# Sequence edits at a minibinder–adenylyltransferase interface

The target was a probable nicotinate-nucleotide adenylyltransferase from Bacillota.

Target sequence: MMNEKQIGILGGTFNPIHIGHLILAEWVLDALALDEVWFMPTGCPYLKDSAEVLPGRERLRMTELAVADHPLFRSSDLEVKREGHTYSYETLEQLKQLYPRNRFFFIVGADCLFSIENWKNPQRIFDACILAAAVRDEISLAEMEKKKYELEQKFKAEIMLVPFVSMSVSSTEIRRRIAGGFSVKYLVPDKVLNYINEKGFYREKNE

Starting binder sequence: REFTEEDRERKRKVFRQLYELLQARAAEIGIDPQRRILRALRDELGELDGDEAEALYERVRRMSDDELLALIR

Predicted structure:
Amino acid sequence: MMNEKQIGILGGTFNPIHIGHLILAEWVLDALALDEVWFMPTGCPYLKDSAEVLPGRERLRMTELAVADHPLFRSSDLEVKREGHTYSYETLEQLKQLYPRNRFFFIVGADCLFSIENWKNPQRIFDACILAAAVRDEISLAEMEKKKYELEQKFKAEIMLVPFVSMSVSSTEIRRRIAGGFSVKYLVPDKVLNYINEKGFYREKNE
Amino acid sequence: REFTEEDRERKRKVFRQLYELLQARAAEIGIDPQRRILRALRDELGELDGDEAEALYERVRRMSDDELLALIR
Repeated sequence: MMNEKQIGILGGTFNPIHIGHLILAEWVLDALALDEVWFMPTGCPYLKDSAEVLPGRERLRMTELAVADHPLFRSSDLEVKREGHTYSYETLEQLKQLYPRNRFFFIVGADCLFSIENWKNPQRIFDACILAAAVRDEISLAEMEKKKYELEQKFKAEIMLVPFVSMSVSSTEIRRRIAGGFSVKYLVPDKVLNYINEKGFYREKNE
Repeated sequence: REFTEEDRERKRKVFRQLYELLQARAAEIGIDPQRRILRALRDELGELDGDEAEALYERVRRMSDDELLALIR
């Protein structure tokens, strides 16, 4: 709190980034009085369907376009420029070293709250950030509070639950609609949609 | 002013306690938590040591609903 900037980190594949990501970031920014939210596309996802995942440089570009008009949103290439698979603990520790005067809030959805202890080096994740977990309507607040308490006891974690109204928007459905020739207007920002159309992303190739 | 790492840790804990307090108060009486209230308290915490920060928490905890709403002027 001593001239420390309060920075939210929203990670994701962003293939593509969509309005659901932006609304989550906006909600957490407001609820926690953060200074900024940094959108961080993953570098090399460990998914076996990597042919469906655009190169990190393109996902970063779409992220840049999506956040350009928001004065408190930033994009970060930190994971995209790193070789190999990326782990959250490495990223969060690197952020602390690069920005020692910042306090980082790692923004996750409710499902991640229940799985994060099984991620790589969960203690190091919790040591490097405050976890900002969005509450979903499908998981009761009581269940979220119970899991929060368990993680706080086990890892001495700092966790803040953020009430949130979840939206049914996914990058997978956006990609399927584009491939099928259906509109994705209002699911992605116009600048992102224009870039997708310019590059021909996610379209099935004709013979 | 210079603050120790212990002071900074205590202030971060107070910030989380204030957030949870305000969230609970809003749910109880139907007042939405306001970014301005939390932002003002965060900024005040920046100027306090650990003892002063904990005293701030106790002061806010005892505020009436009207006093809390007036905190942001």

All structures and effects on binding were inferred from computer predictions, not measured.

## The binder's first helix

The first step was F15L, for which binding to the target was predicted to deteriorate. Binder Phe15 had rested against Met160 on a target strand, and with leucine no reliable complex was obtained. Leucine is also hydrophobic, so the size or flat face of the ring probably mattered. Phe15 was retained.

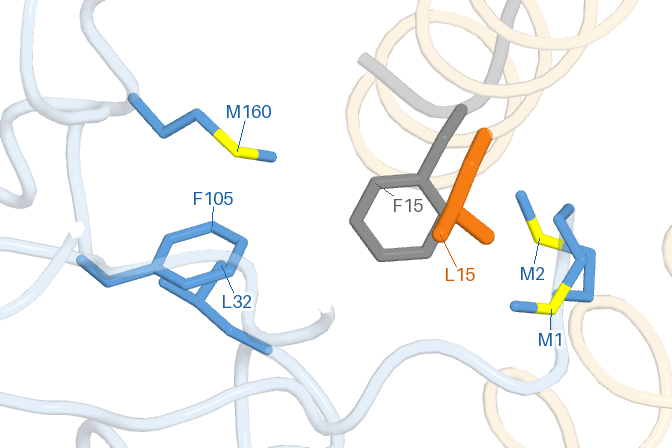
F15L near target Leu32, Phe105 and Met160, with the old side chain gray, the new one orange and target residues blue. Each close-up shows one of several predicted models, with close polar atoms joined by dashes; the text counts only contacts that most of the models share.

The next step, K11H, gave a large predicted improvement and became the best design so far. Binder Lys11 had only grazed target Met2, and His11 made no stable contact, so the effect appeared indirect. Elsewhere, binder Phe3 gained contact with target Met1, Arg12 with Glu158 and Phe15 with Phe105. In the binder's second helix, Arg35 lost its contacts with target Ala33 and Leu34, and Arg39 its salt bridge to Asp35.

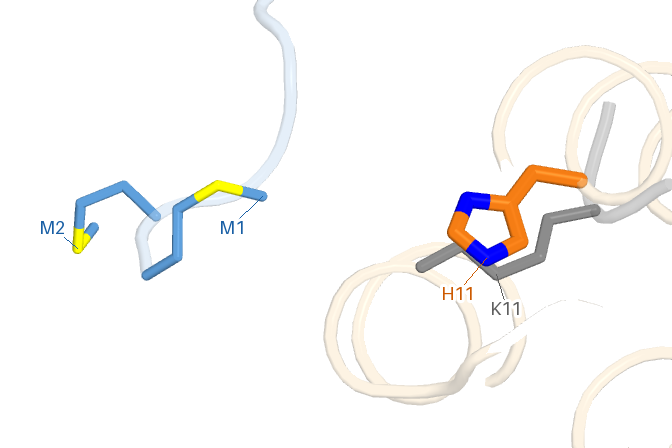
K11H with target Met1 and Met2.

The R8K/R16K variant was predicted to be severely impaired in binding and was discarded. Binder Arg8 had lightly brushed target Glu4 and Arg103, while Arg16 had lain against Glu158 and Met160, forming a salt bridge with the former. The variant had no dependable pose. Lysine keeps the charge but lacks arginine's broad, flat hydrogen-bonding group, which may have mattered more at position 16, although the edits were not separated.

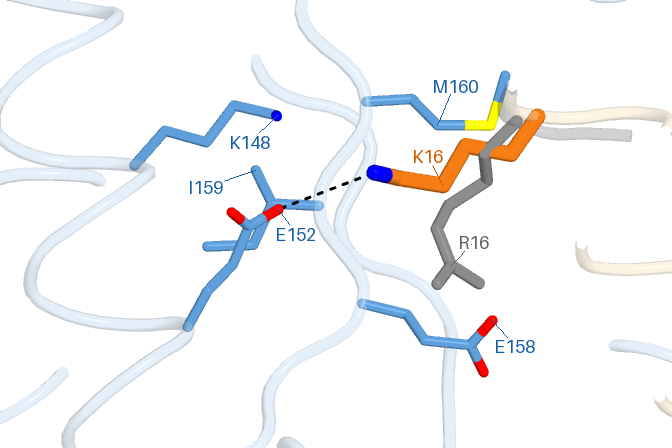
R16K with target residues including Glu158 and Met160.

## The two chains' N-termini

With F3W, the complex was predicted to be much looser than with the best design so far. Phe3, in the binder's N-terminal loop, had packed against target Met1. The larger tryptophan yielded no convincing placement of the binder, for reasons the contacts did not reveal, and the variant was set aside.

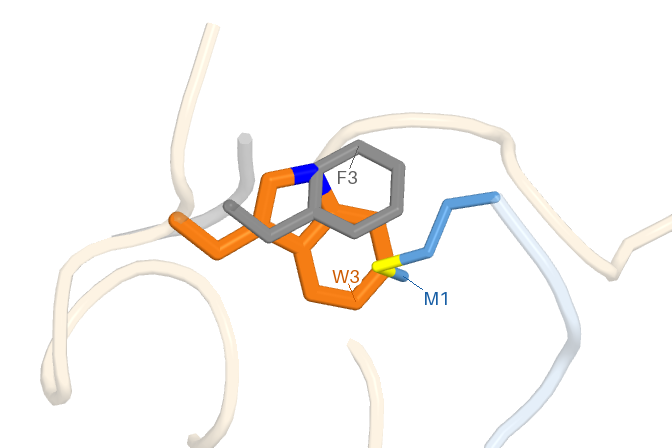
F3W near target Met1, with the variant laid onto the earlier design's pose.

Against the same baseline, F3W/P33A raised predicted affinity, and both edits were carried forward. Binder Trp3 lay against target Met1 and Met2 and hydrogen-bonded to the Met1 backbone. Binder Arg8 gained a salt bridge to target Glu4, and Arg42 a hydrogen bond to that residue's backbone.

Position 33, in the binder's second helix, made no lasting target contact as either proline or alanine, yet it was the only difference from the previous step. Removing proline's backbone constraint may have let the binder settle in a way that accommodated Trp3. P33A was not tested with Phe3, so its independent value remained unknown.

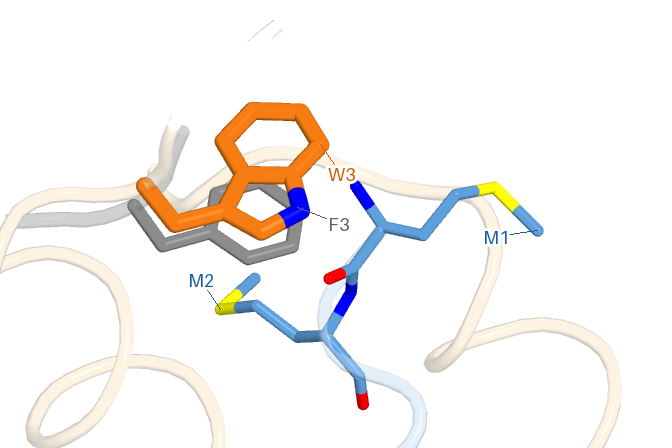
F3W with target Met1 and Met2.

Given E47D, predicted binding stayed about level, and the edit was not adopted. Both glutamate and the shorter aspartate at this position in the binder's second helix only skimmed target Met1, consistent with a peripheral site.

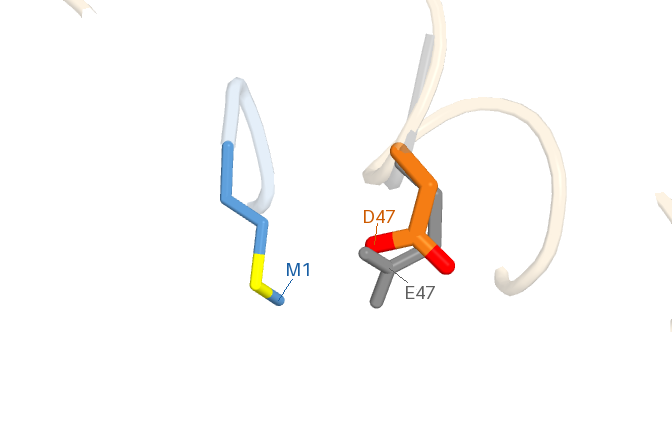
E47D with target Met1.

## The hydrophobic patch and its borders

For the Y19L variant, binding was predicted to deteriorate sharply. Tyr19, in the binder's first helix, had packed against target Leu32 and Met160 and hydrogen-bonded to the Leu161 backbone. Leucine has neither the ring nor the hydroxyl, which probably explains why no credible complex formed in the model. Tyr19 stayed.

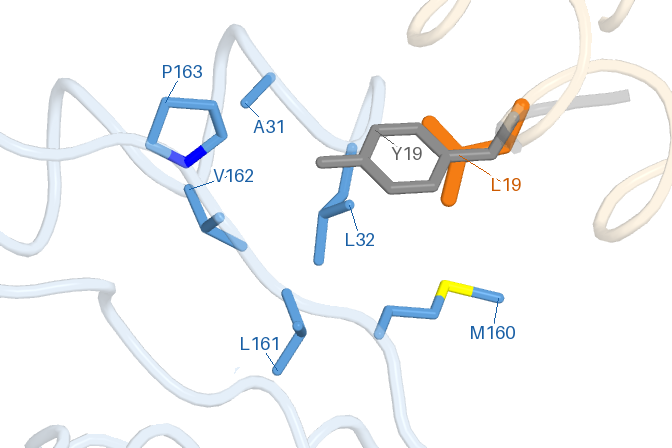
Y19L with target residues including Leu32, Met160 and Leu161.

The result for R8Q/I31M was weaker predicted binding, and neither edit was kept. Binder Arg8 had formed a salt bridge with target Glu4 while lying against the like-charged Arg101; neutral Gln8 merely grazed Arg103. In the binder's second helix, Met31 contacted target Trp27 as Ile31 had. The lost charge pair was a plausible cause, but neither edit was tested alone.

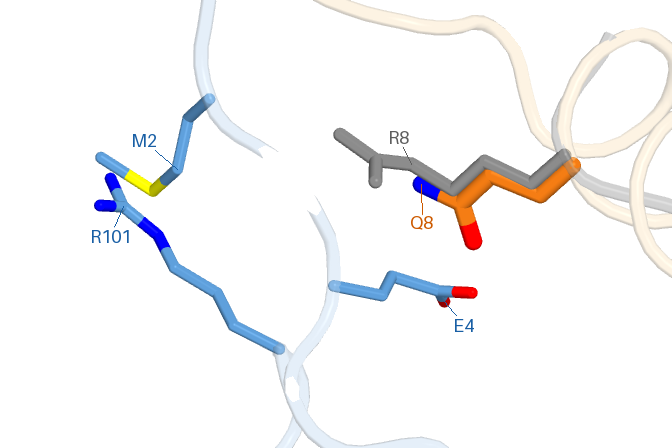
R8Q with target Met2, Glu4 and Arg101.

The R12T/I31Y variant was strongly impaired in predicted binding and was dropped. Binder Arg12 had stretched across target Arg103, Ile130 and Glu158, forming a salt bridge with the last. The short, neutral Thr12 retained Ile130 and hydrogen-bonded to Arg103 but lost Glu158. Binder Tyr31 also failed to hold the contact with target Trp27. Either loss could have contributed, and a new salt bridge from binder Arg16 to target Glu152 evidently did not compensate.

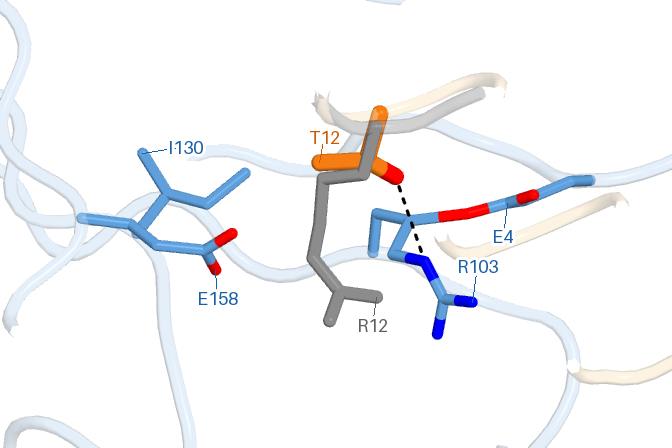
R12T with target Glu4, Arg103, Ile130 and Glu158.

The complex bearing Y19W was predicted to be looser than with the best design so far, so tyrosine was retained. Binder Trp19 packed against target Leu32, Met160 and Leu161, but its backbone hydrogen bond went to Ala31 instead of Leu161. Binder Trp3 lost its packing on target Met1, Arg12 lost Ile130, and the salt bridge to target Glu4 passed from Arg8 to Arg12. The bulkier ring seemed to preserve local packing better than leucine while disturbing contacts farther along the binder.

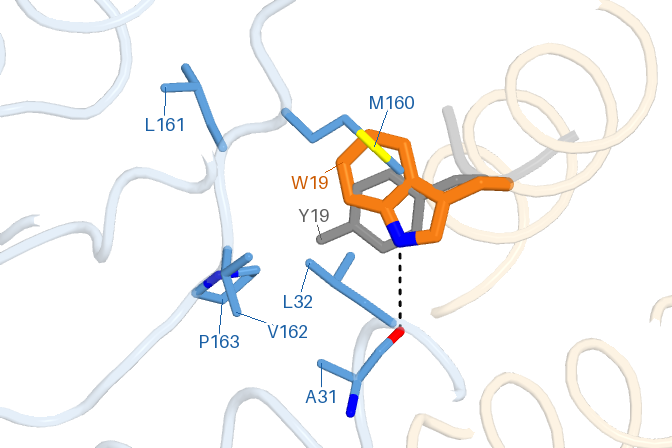
Y19W with target residues including Ala31, Leu32, Met160 and Leu161.

## The charged surface around target Arg103

Relative to the best design so far, R8E raised predicted affinity and was carried forward. Binder Arg8 had paired with target Glu4 at the cost of sitting beside Arg101. Glu8 instead packed against target Arg103 and formed a salt bridge with it, although it lay near the like-charged Glu4. An acid may suit this mixed surface because the neighboring target arginines outweigh the glutamate. Elsewhere, binder Glu20 no longer sat close to the like-charged target Glu152, and Arg42 lost its hydrogen bond to the Glu4 backbone.

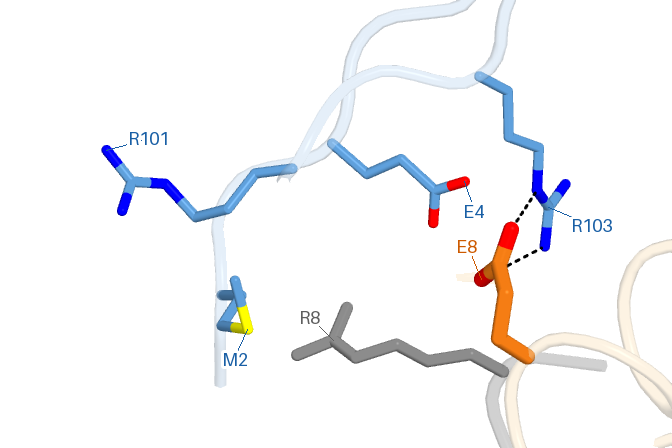
R8E with target Met2, Glu4, Arg101 and Arg103.

With R12H, predicted binding dropped, and the edit was rejected. Binder His12 still lay against target Arg103, Ile130 and Glu158, but a hydrogen bond replaced the salt bridge to Glu158. The salt bridge with target Arg103 shifted from binder Glu8 to Glu9, and Arg39 and Arg42 gained hydrogen bonds to the target backbone. Together with the earlier threonine variant, this suggested that position 12 needed a long, positively charged side chain as well as packing.

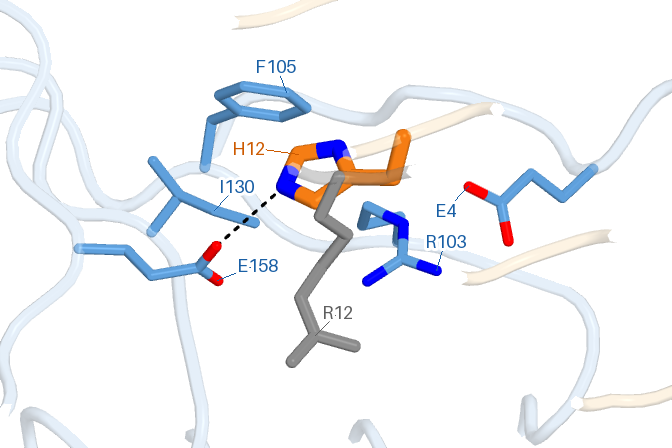
R12H with target residues including Arg103, Ile130 and Glu158.

## Nonpolar contacts from both binder helices

For the I31L variant, predicted binding persisted essentially unchanged, and Ile31 remained. By this stage binder Ile31 was only in light contact with target Trp27, and leucine packed against it more fully. Binder Trp3 also gained contact with target Arg101, and Glu8 no longer lay close to Glu4. These changes brought no net benefit, suggesting little to gain from swapping similar aliphatic residues beside Trp27.

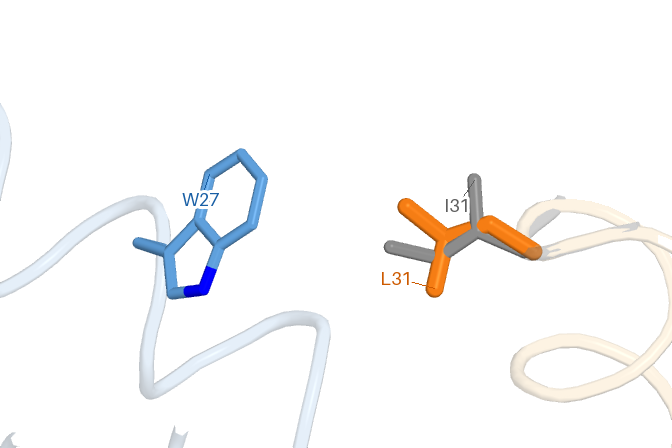
I31L with target Trp27.

The outcome for L38Y was a steep predicted loss of binding, and it was not kept. Leu38, in the binder's second helix, had nestled against target Leu32 and Ala33. Tyrosine left the binder without a well-defined pose, possibly because its longer, polar-tipped side chain did not fit this nonpolar spot.

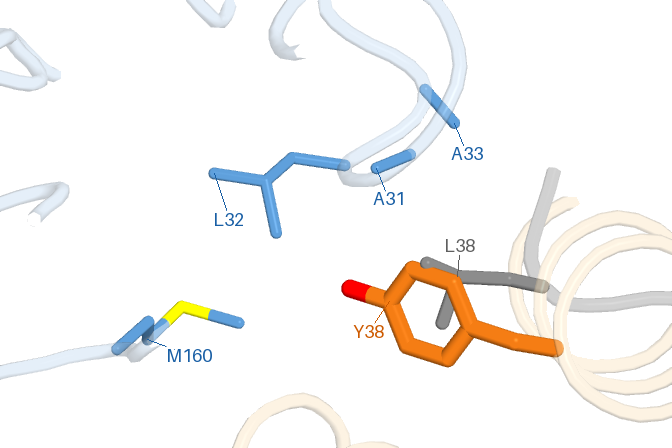
L38Y with target Ala31, Leu32, Ala33 and Met160.

The Y19L/L38A variant was predicted to bind far more weakly and was discarded. Binder Tyr19 and Leu38 had both contacted target Leu32, with Tyr19 also reaching Met160 and Leu161, and Leu38 reaching Ala33. Shrinking both probably removed much of this shared packing, and no reliable complex emerged. Because Y19L alone had already had that effect in an earlier design, the contribution of L38A could not be judged.

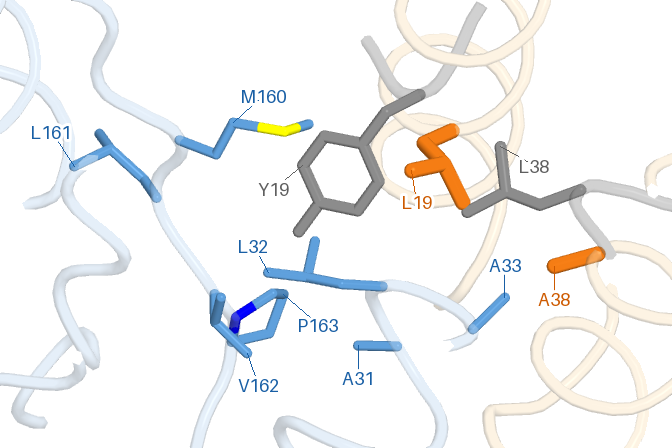
Y19L/L38A with target residues including Leu32, Ala33, Met160 and Leu161.

With F15R, the modelled complex was much looser than with the best design so far, and the edit was not adopted. Binder Phe15 had by then packed against target Gln6, Phe105 and Met160, whereas the arginine variant could not be placed with confidence. Arginine would bring a charge into a largely nonpolar site near target Arg103. Since leucine had also been unfavorable, the site appeared to prefer an aromatic ring.

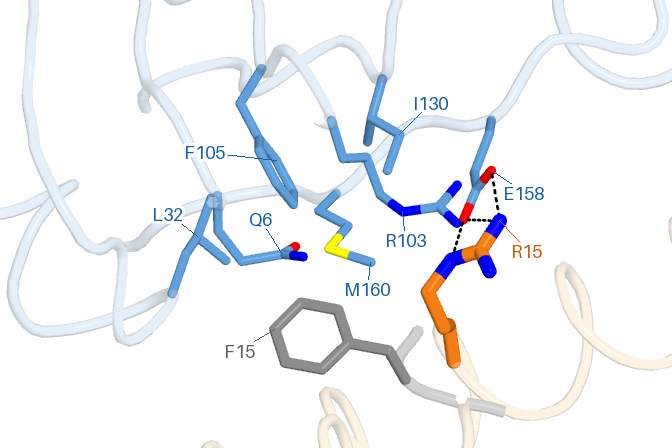
F15R with target residues including Gln6, Arg103, Phe105 and Met160.

## The final interface

The best design overall carried F3W/R8E/K11H/P33A and was predicted, with a confidently modelled interface, to bind far better than the starting design.

Final binder sequence: REWTEEDEERHRKVFRQLYELLQARAAEIGIDAQRRILRALRDELGELDGDEAEALYERVRRMSDDELLALIR

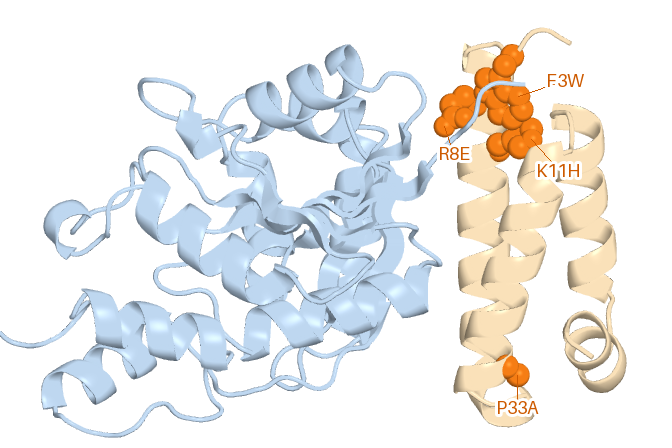
The final complex, with the target pale blue, the binder pale orange and side chains that differ from the start as orange spheres.

The predictions favored a binder that covered the target's hydrophobic patch with phenylalanine at position 15 against Phe105 and Met160, tyrosine at 19 against Leu32 and Met160, and leucine at 38 against Leu32 and Ala33. Tyr19 also supplied a hydrogen bond to the target's Leu161 backbone, as did binder Gln23.

Around this patch, they favored complementary charges: glutamate at binder position 8 for target Arg103, and arginine at 12, and probably 16, for Glu158. Binder Glu20 and Arg42 paired with target Lys148 and Asp35, though neither was varied. Histidine at binder position 11 was favored without stable target contact, and tryptophan at 3 only together with alanine at 33. Positions 31 and 47 tolerated the conservative edits I31L and E47D.

The predictions argued against leucine or arginine at binder position 15, leucine or tryptophan at 19, tyrosine at 38, and shorter, largely uncharged side chains at 12.